# Designing a nanobody against an Arm DNA-binding domain

The target is an Arm DNA-binding domain-containing protein from Gammaproteobacteria, and the sequence used here may be just one domain of it. The binder is a nanobody (VHH) of 118 residues. Every structure and binding effect described here is computed, not measured.

Target sequence: MNSSQIKALVRAGEDVRKSVGDGLYFRIEQGTASWFVRYTYAGKRKAITLPEGYPNCSLADAKIFLQ

Starting design: QVQLVESGGGLVQPGGSLRLSCAASGFPFLIFIMNWYRQVPGQGLEWVTSIDGEGDTNYADSVKGRFTVSRDNPKSTVSLQMNSLKPEDTGVYYCMAELAVKPPYEHWGQGTQVTVSS

The predicted pose of the binder on its target:
Amino acid sequence: MNSSQIKALVRAGEDVRKSVGDGLYFRIEQGTASWFVRYTYAGKRKAITLPEGYPNCSLADAKIFLQ
Amino acid sequence: QVQLVESGGGLVQPGGSLRLSCAASGFPFLIFIMNWYRQVPGQGLEWVTSIDGEGDTNYADSVKGRFTVSRDNPKSTVSLQMNSLKPEDTGVYYCMAELAVKPPYEHWGQGTQVTVSS
Repeated sequence: MNSSQIKALVRAGEDVRKSVGDGLYFRIEQGTASWFVRYTYAGKRKAITLPEGYPNCSLADAKIFLQ
Repeated sequence: QVQLVESGGGLVQPGGSLRLSCAASGFPFLIFIMNWYRQVPGQGLEWVTSIDGEGDTNYADSVKGRFTVSRDNPKSTVSLQMNSLKPEDTGVYYCMAELAVKPPYEHWGQGTQVTVSS
């Protein structure tokens, strides 16, 4: 998934959840665009939302955060 | 530069308390599961407790009810409050950070000695 695809999802405005790889996800919910990571902890699937959402945290910024 | 620096170890009498601290730097603390391990004399490395980025915790049976792990994400620190200490809690305590989404990334501290003895 690339930056143009992210912009297209935002313009469409529909609620979505898309994998961008390496456990990183992009989400639009009720008009709010955010990033989250999914992981397993103590046998449970969990998610942590990154501190900054889109567009303040771009796709490139979110990927760097995980590195 | 990744760093994990433990502190707060020492000599304490049975029934006493200690608070260990681990200061972390050089990695995105929020998305790492933080762990405490201990090396007990004559035994292998033993997992003690962990805490995820959201503050959910898990404990070894041997320490439940006596130990409390916590983290301060803005300060990138994890703490271990150890109460009702027993001689069998003696050992070197290590802070370990593991990446929640991509094992096998893990980082280890150098350890801090805890001695429970009269």

Residues are numbered sequentially along each chain, without an antibody numbering scheme.

The starting design meets the target with all three CDR loops. CDR2 lies against a strand region, where the nanobody's Ser50, Asp56 and Asn58 make backbone hydrogen bonds with target Tyr41. Its Asp52 hydrogen-bonds to target Tyr39 and joins Glu54 and Asp56 in forming salt bridges with target Lys46.

CDR1 supplies nonpolar contacts: Pro28 with target Phe65, Leu30 with Ile48 and Pro51, Ile31 with Val37 and Leu66, and Ile33 with Tyr41. In CDR3, Ala100, Val101 and Lys102 rest against the target's Tyr39, Val37 and Asp22, respectively.

Each candidate is built from the best design so far and compared with it. Mutations are always in the nanobody.

## Candidate 1: positions 53 and 56

With leucine in place of Gly53 and glutamate in place of Asp56, both in CDR2, predicted binding is essentially unchanged. Leu53 settles against target Tyr39 and Ile48, which glycine only grazes. The longer Glu56 keeps the aspartate's contacts and adds a salt bridge to target Lys44.

Elsewhere, the nanobody's Ile31 gains contact with target Phe65, but its Leu30 and Glu54 lose contact with target Ile48. Gains and losses may simply cancel. The starting design stays.

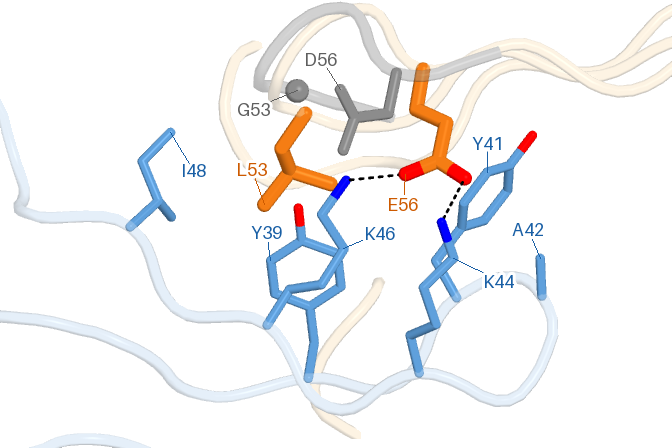
Leu53 and Glu56 near target Tyr39, Tyr41, Lys44, Lys46 and Ile48, with old side chains in gray, new ones in orange and target residues in blue. Dashes in these pictures mark polar contacts in a single prediction; a bond that most other predictions lack is treated as absent in the text.

## Candidate 2: positions 33 and 53

Phenylalanine in place of Ile33 (CDR1), together with threonine in place of Gly53 (CDR2), is expected to hurt binding badly. The complex can no longer be modelled with confidence.

Ile33 normally sits against target Tyr41, where a rigid aromatic ring may not fit. Position 53 has accepted leucine, so size alone is an unlikely problem there, although threonine's branching near the backbone could be. Neither mutation is kept.

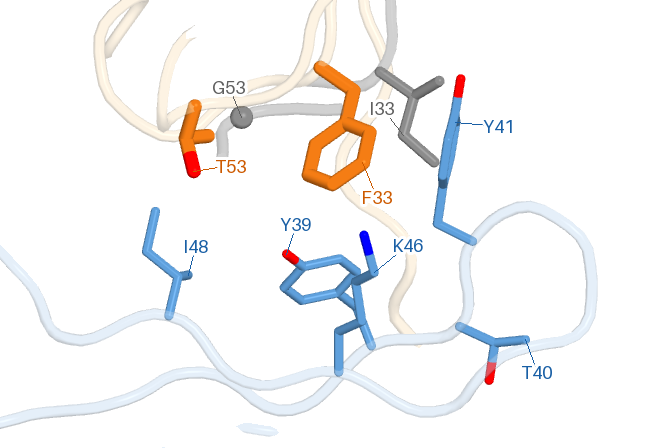
Phenylalanine in place of Ile33 and threonine in place of Gly53, with target Tyr39, Tyr41, Lys46 and Ile48.

## Candidate 3: position 99

Histidine in place of Leu99, in CDR3, improves predicted binding. The leucine has no consistent contact with the target, whereas histidine hydrogen-bonds to the backbone of Leu66 in the target's terminal helix. The nanobody's Ile31 also gains contact with target Phe65.

Backbone groups at a helix end often lack hydrogen-bond partners, and histidine can supply one where a leucine side chain cannot. That plausibly explains the gain. His99 is carried forward.

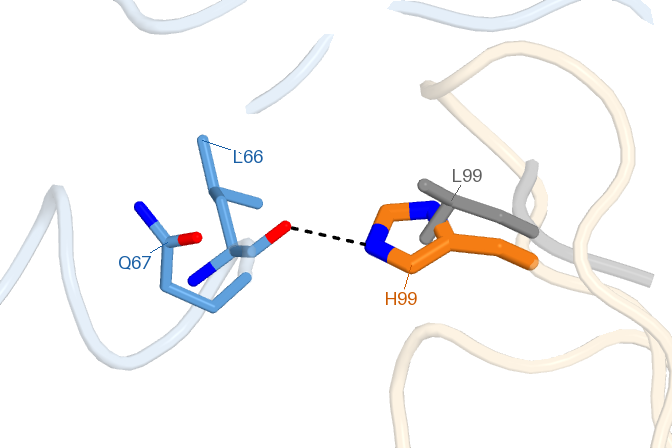
Histidine in place of Leu99, beside target Leu66 and Gln67.

## Candidate 4: positions 30 and 52

Predicted binding falls sharply with histidine in place of Leu30 (CDR1) and asparagine in place of Asp52 (CDR2). No reliable binding arrangement emerges.

Histidine brings a polar ring to where leucine meets the nonpolar target residues Ile48 and Pro51. Asparagine keeps aspartate's shape but lacks the charge for a salt bridge with target Lys46. Either could be responsible, and both are dropped.

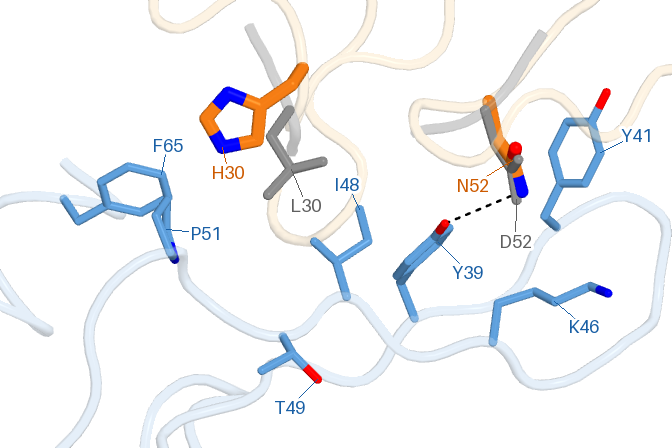
Histidine in place of Leu30 and asparagine in place of Asp52, with target Tyr39, Lys46, Ile48 and Pro51.

## Candidate 5: positions 28 and 52

This candidate has isoleucine in place of Pro28 (CDR1) and tryptophan in place of Asp52 (CDR2), and its predicted binding is greatly reduced. Its placement on the target is too uncertain to read contacts from.

Tryptophan puts a large, neutral ring where a small acid fits among target Tyr39, Tyr41 and Lys46. Losing proline may also loosen the loop beside target Phe65. The best design so far stands.

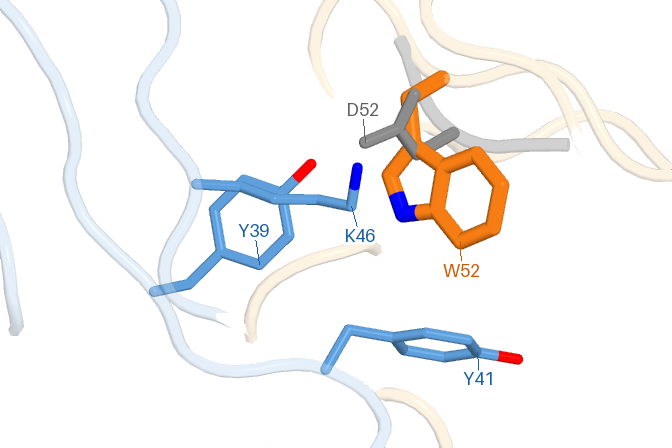
Tryptophan in place of Asp52, with target Tyr39, Tyr41 and Lys46.

## Candidate 6: positions 52 and 56

Isoleucine in place of Asp52 and tyrosine in place of Asp56 are expected to do serious harm to binding. The model finds no dependable way to dock this nanobody.

Both CDR2 aspartates pair with target Lys46 and lie against target Tyr41. The replacements strip away much of the negative charge facing the lysine, and isoleucine cannot hydrogen-bond to target Tyr39. Extra nonpolar surface appears to be a poor substitute, and the pair is discarded.

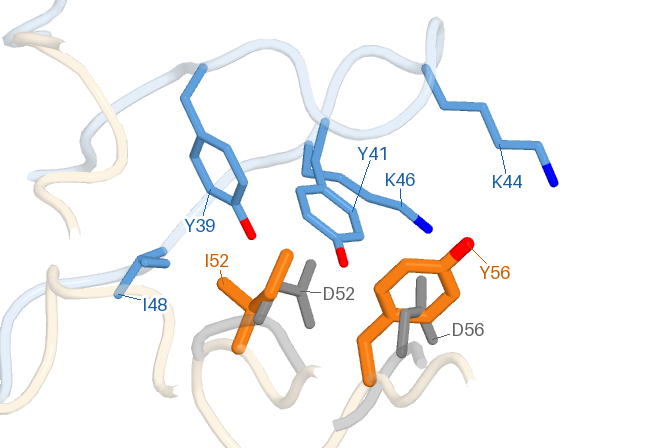
Isoleucine in place of Asp52 and tyrosine in place of Asp56, near target Tyr39, Tyr41, Lys44 and Lys46.

## Candidate 7: positions 30 and 52

With isoleucine in place of Leu30 and threonine in place of Asp52, predicted binding is reduced. Ile30 keeps the leucine's contacts with target Ile48 and Pro51 and also reaches Phe65. Thr52 still touches target Tyr39 and Tyr41, but the hydrogen bond to Tyr39 and the salt bridge to Lys46 are gone.

The nanobody's Glu54 also loses its salt bridge to target Lys46, and its Asp56 loses the backbone hydrogen bond to target Tyr41. A new contact between Ile33 and target Tyr39 does not compensate. This suggests that Asp52 helps organize the polar network around it, though the two mutations are not separated. Neither is retained.

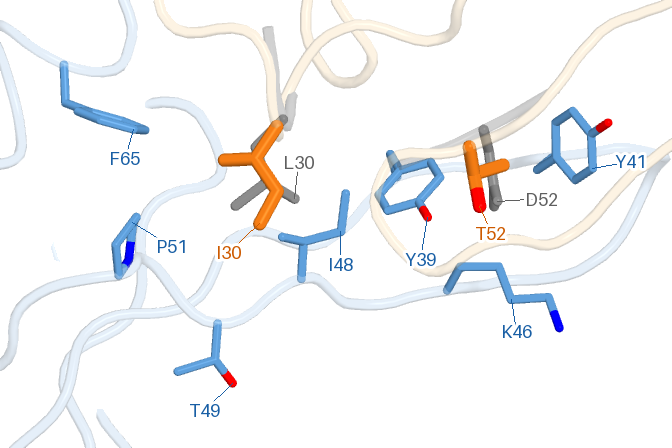
Isoleucine in place of Leu30 and threonine in place of Asp52, with target Tyr39, Tyr41, Lys46, Ile48, Pro51 and Phe65.

## Candidate 8: positions 52 and 57

A large drop in predicted binding follows from tryptophan in place of Asp52 and lysine in place of Thr57, both in CDR2. The modelled complex is unreliable.

Thr57 only brushes target Tyr41, so it has little direct contact to lose, although lysine adds positive charge to a loop facing target Lys46. Tryptophan at 52 has now fared badly with two different partners, making it the likelier cause. The best design so far is unaltered.

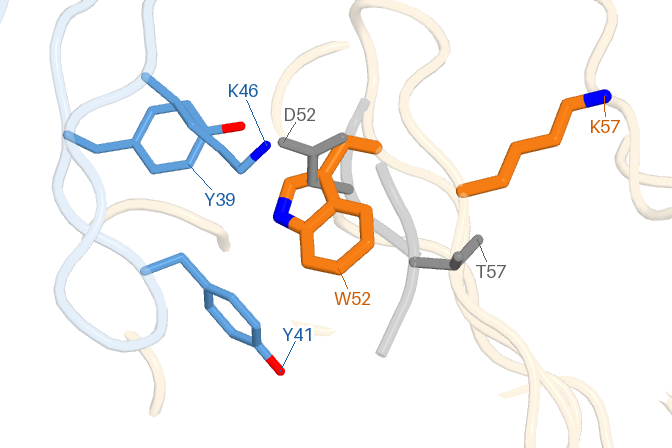
Tryptophan in place of Asp52 and lysine in place of Thr57, near target Tyr39, Tyr41 and Lys46.

## Candidate 9: positions 52 and 99

Glycine in place of Asp52 (CDR2), combined with tyrosine in place of His99 (CDR3), reduces predicted binding severely. No trustworthy complex is obtained.

Glycine has no side chain to engage target Tyr39 or Lys46, and tyrosine may be too long to reproduce histidine's bond to the backbone of target Leu66. With small and large replacements both faring poorly, position 52 seems to need aspartate's particular chemistry. Asp52 and His99 remain.

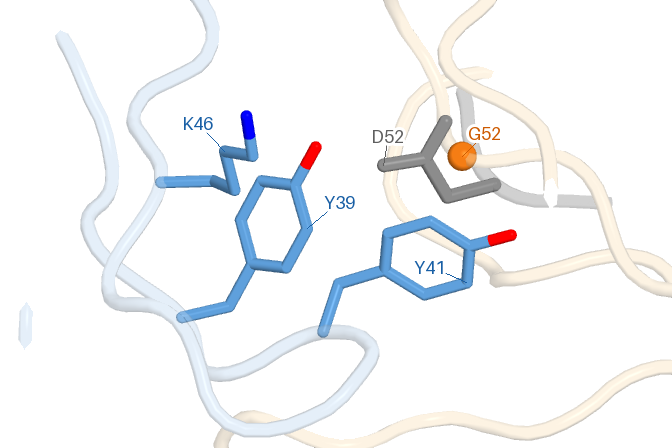
Glycine in place of Asp52, with target Tyr39, Tyr41 and Lys46.

## Candidate 10: positions 58 and 101

Tyrosine in place of Asn58 (CDR2) and serine in place of Val101 (CDR3) should, by prediction, hurt binding greatly. The nanobody has no well-defined position on the target.

Asn58 makes a backbone hydrogen bond with target Tyr41, which a bulky ring might disturb. Val101 meets target Val37, a nonpolar partner poorly suited to a small, polar serine. The two effects cannot be told apart, and both mutations are set aside.

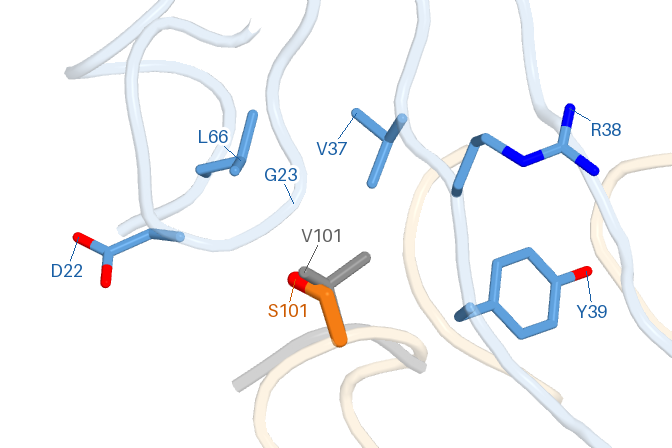
Serine in place of Val101, with target Asp22, Gly23, Val37, Tyr39 and Leu66.

## Candidate 11: positions 31 and 54

Predicted binding is improved by valine in place of Ile31 (CDR1) together with leucine in place of Glu54 (CDR2). The shorter Val31 keeps contact with target Phe65 but gives up Leu66. Leu54 forfeits the salt bridge to target Lys46 and stays against Ile48, for which it may be a better, nonpolar match.

In CDR3, His99 moves its hydrogen bond from the backbone of target Leu66 to that of Phe65, and Lys102 gains close contact and a salt bridge with target Asp22. The benefit could come from either mutation or from this rearrangement, but the Glu54 salt bridge is evidently dispensable here. Val31 and Leu54 are carried forward.

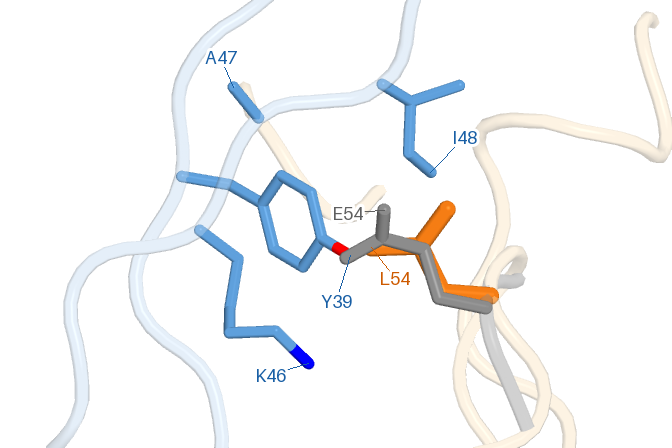
Leucine in place of Glu54, near target Tyr39, Lys46 and Ile48.

## Candidate 12: positions 32 and 102

Tyrosine in place of Phe32 (CDR1) and arginine in place of Lys102 (CDR3) are expected to help binding. Phenylalanine hardly reaches target Gln67, while tyrosine, with its added hydroxyl, hydrogen-bonds to that residue's backbone. Arg102 lies against target Asp22 and Leu66 as lysine did, but without the salt bridge to Asp22.

The new hydrogen bond is the most visible explanation, although arginine may contribute too. Both mutations join the best design so far.

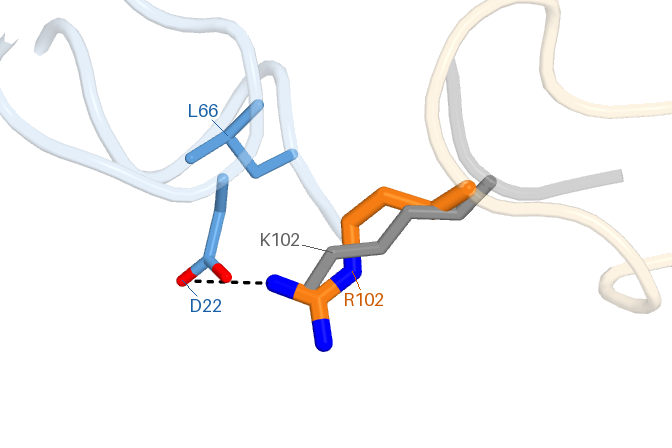
Arginine in place of Lys102, beside target Asp22 and Leu66.

## Candidate 13: position 105

Glutamine in place of Tyr105, in CDR3, leaves predicted binding about the same. The tyrosine rests against target Gln67, and glutamine makes only glancing contact there. Giving up that packing has no clear cost, which suggests it is peripheral. Tyr105 is retained.

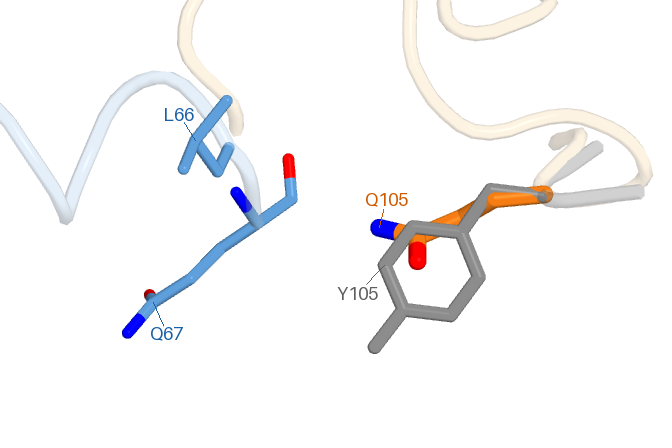
Glutamine in place of Tyr105, near target Leu66 and Gln67.

## Candidate 14: position 54

With phenylalanine in place of Leu54, in CDR2, predicted binding is much reduced. Leucine fits closely against target Ile48, whereas the ring merely skims Tyr39, Lys46, Ala47 and Ile48. Farther away, the nanobody's Val101 loses contact with target Gly23.

This single mutation shows that being hydrophobic is not enough at position 54. Glutamate and leucine both nestle against target Ile48, and a flat, rigid ring apparently cannot. Leu54 stays.

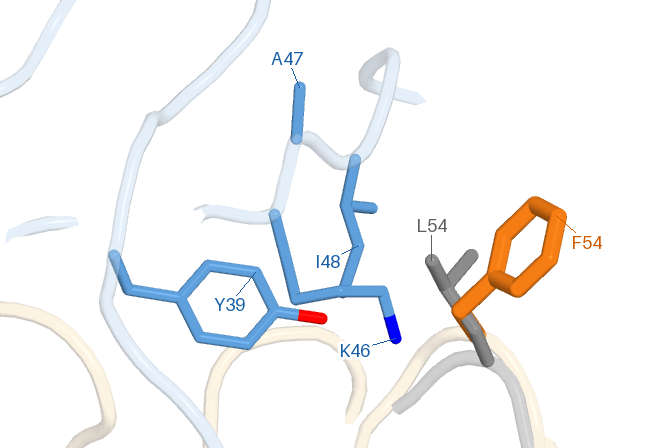
Phenylalanine in place of Leu54, with target Tyr39, Lys46, Ala47 and Ile48.

## Candidate 15: positions 28 and 51

Isoleucine in place of Pro28 (CDR1) and leucine in place of Ile51 (CDR2) lower predicted binding. Ile28 keeps contact with target Phe65 and trades Gln67 for Ile64. Position 51 scarcely touches target Tyr41 with either side chain, and the nanobody's Val101 gains contact with target Leu66.

These contacts do not explain the decline, which might instead reflect a change in loop shape. Neither mutation is adopted.

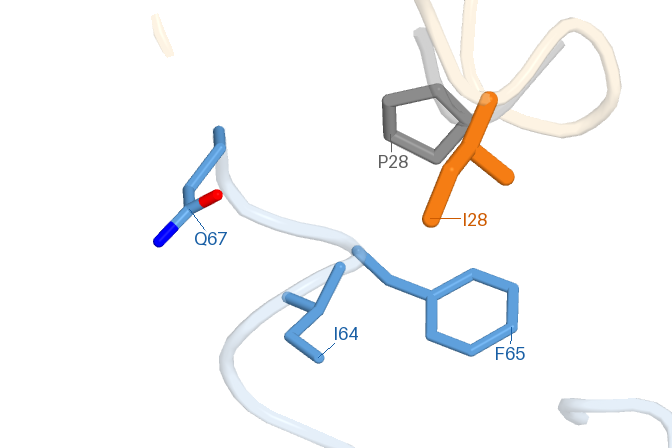
Isoleucine in place of Pro28, beside target Ile64, Phe65 and Gln67.

## Candidate 16: positions 28 and 52

Binding is predicted to suffer heavily with phenylalanine in place of Pro28 and tyrosine in place of Asp52. The calculation settles on no convincing complex.

Phenylalanine replaces a compact ring that rests against target Phe65 and Gln67. Tyrosine removes the charge facing target Lys46 and probably crowds Tyr39 and Tyr41. Both mutations are rejected.

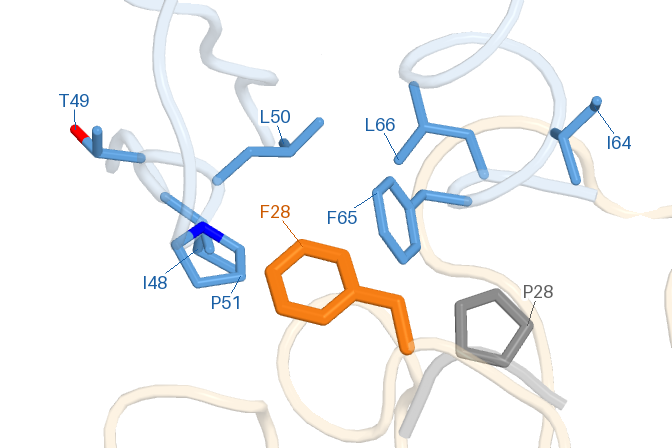
Phenylalanine in place of Pro28, with target Ile48, Pro51, Ile64, Phe65 and Leu66.

## The final design

The best design overall is candidate 12, which carries Val31, Tyr32, Leu54, His99 and Arg102. Its predicted binding is greatly improved over the start, and its interface is modelled with confidence.

Final design: QVQLVESGGGLVQPGGSLRLSCAASGFPFLVYIMNWYRQVPGQGLEWVTSIDGLGDTNYADSVKGRFTVSRDNPKSTVSLQMNSLKPEDTGVYYCMAEHAVRPPYEHWGQGTQVTVSS

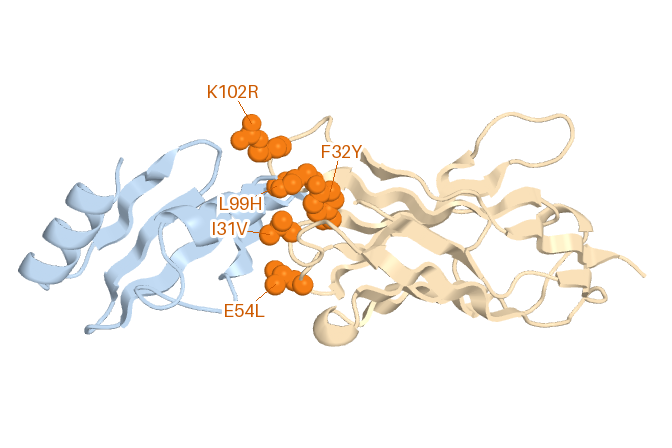
The whole final complex, with the target in pale blue, the nanobody in pale orange and side chains that differ from the start as orange spheres.

## What this target wants from a binder

The predictions favor a polar CDR2 anchor on the target's Tyr39, Tyr41 and Lys46. Its center appears to be the nanobody's Asp52: every candidate replacing it has lower predicted binding, though each also carries a second mutation. An acid at 56 supports it, along with hydrogen bonds from Ser50 and Asn58.

Around that anchor, the favored design uses modest nonpolar side chains. Leu30 and Leu54 meet target Ile48, Pro28 and Val31 meet Phe65, Ile33 meets Tyr41, Ala100 meets Tyr39, and Val101 meets Val37.

At the end of the target's helix, the predictions favor side chains that hydrogen-bond to backbone: His99 and, less certainly, Tyr32. Target Gln67 ends the sequence modelled, so this surface could differ in a longer protein. A long, basic residue at 102 lies against target Asp22 and Leu66, while position 105 appears less demanding.

The predictions argue most clearly against replacing Asp52 or putting phenylalanine at 54. On weaker evidence from paired mutations, they also discourage replacing Pro28, adding aromatic bulk at 33, 56 or 58, and putting polar residues at 30 or 101. Additional contacts or salt bridges do not by themselves improve predicted binding, and the favored changes are those that leave the anchor intact.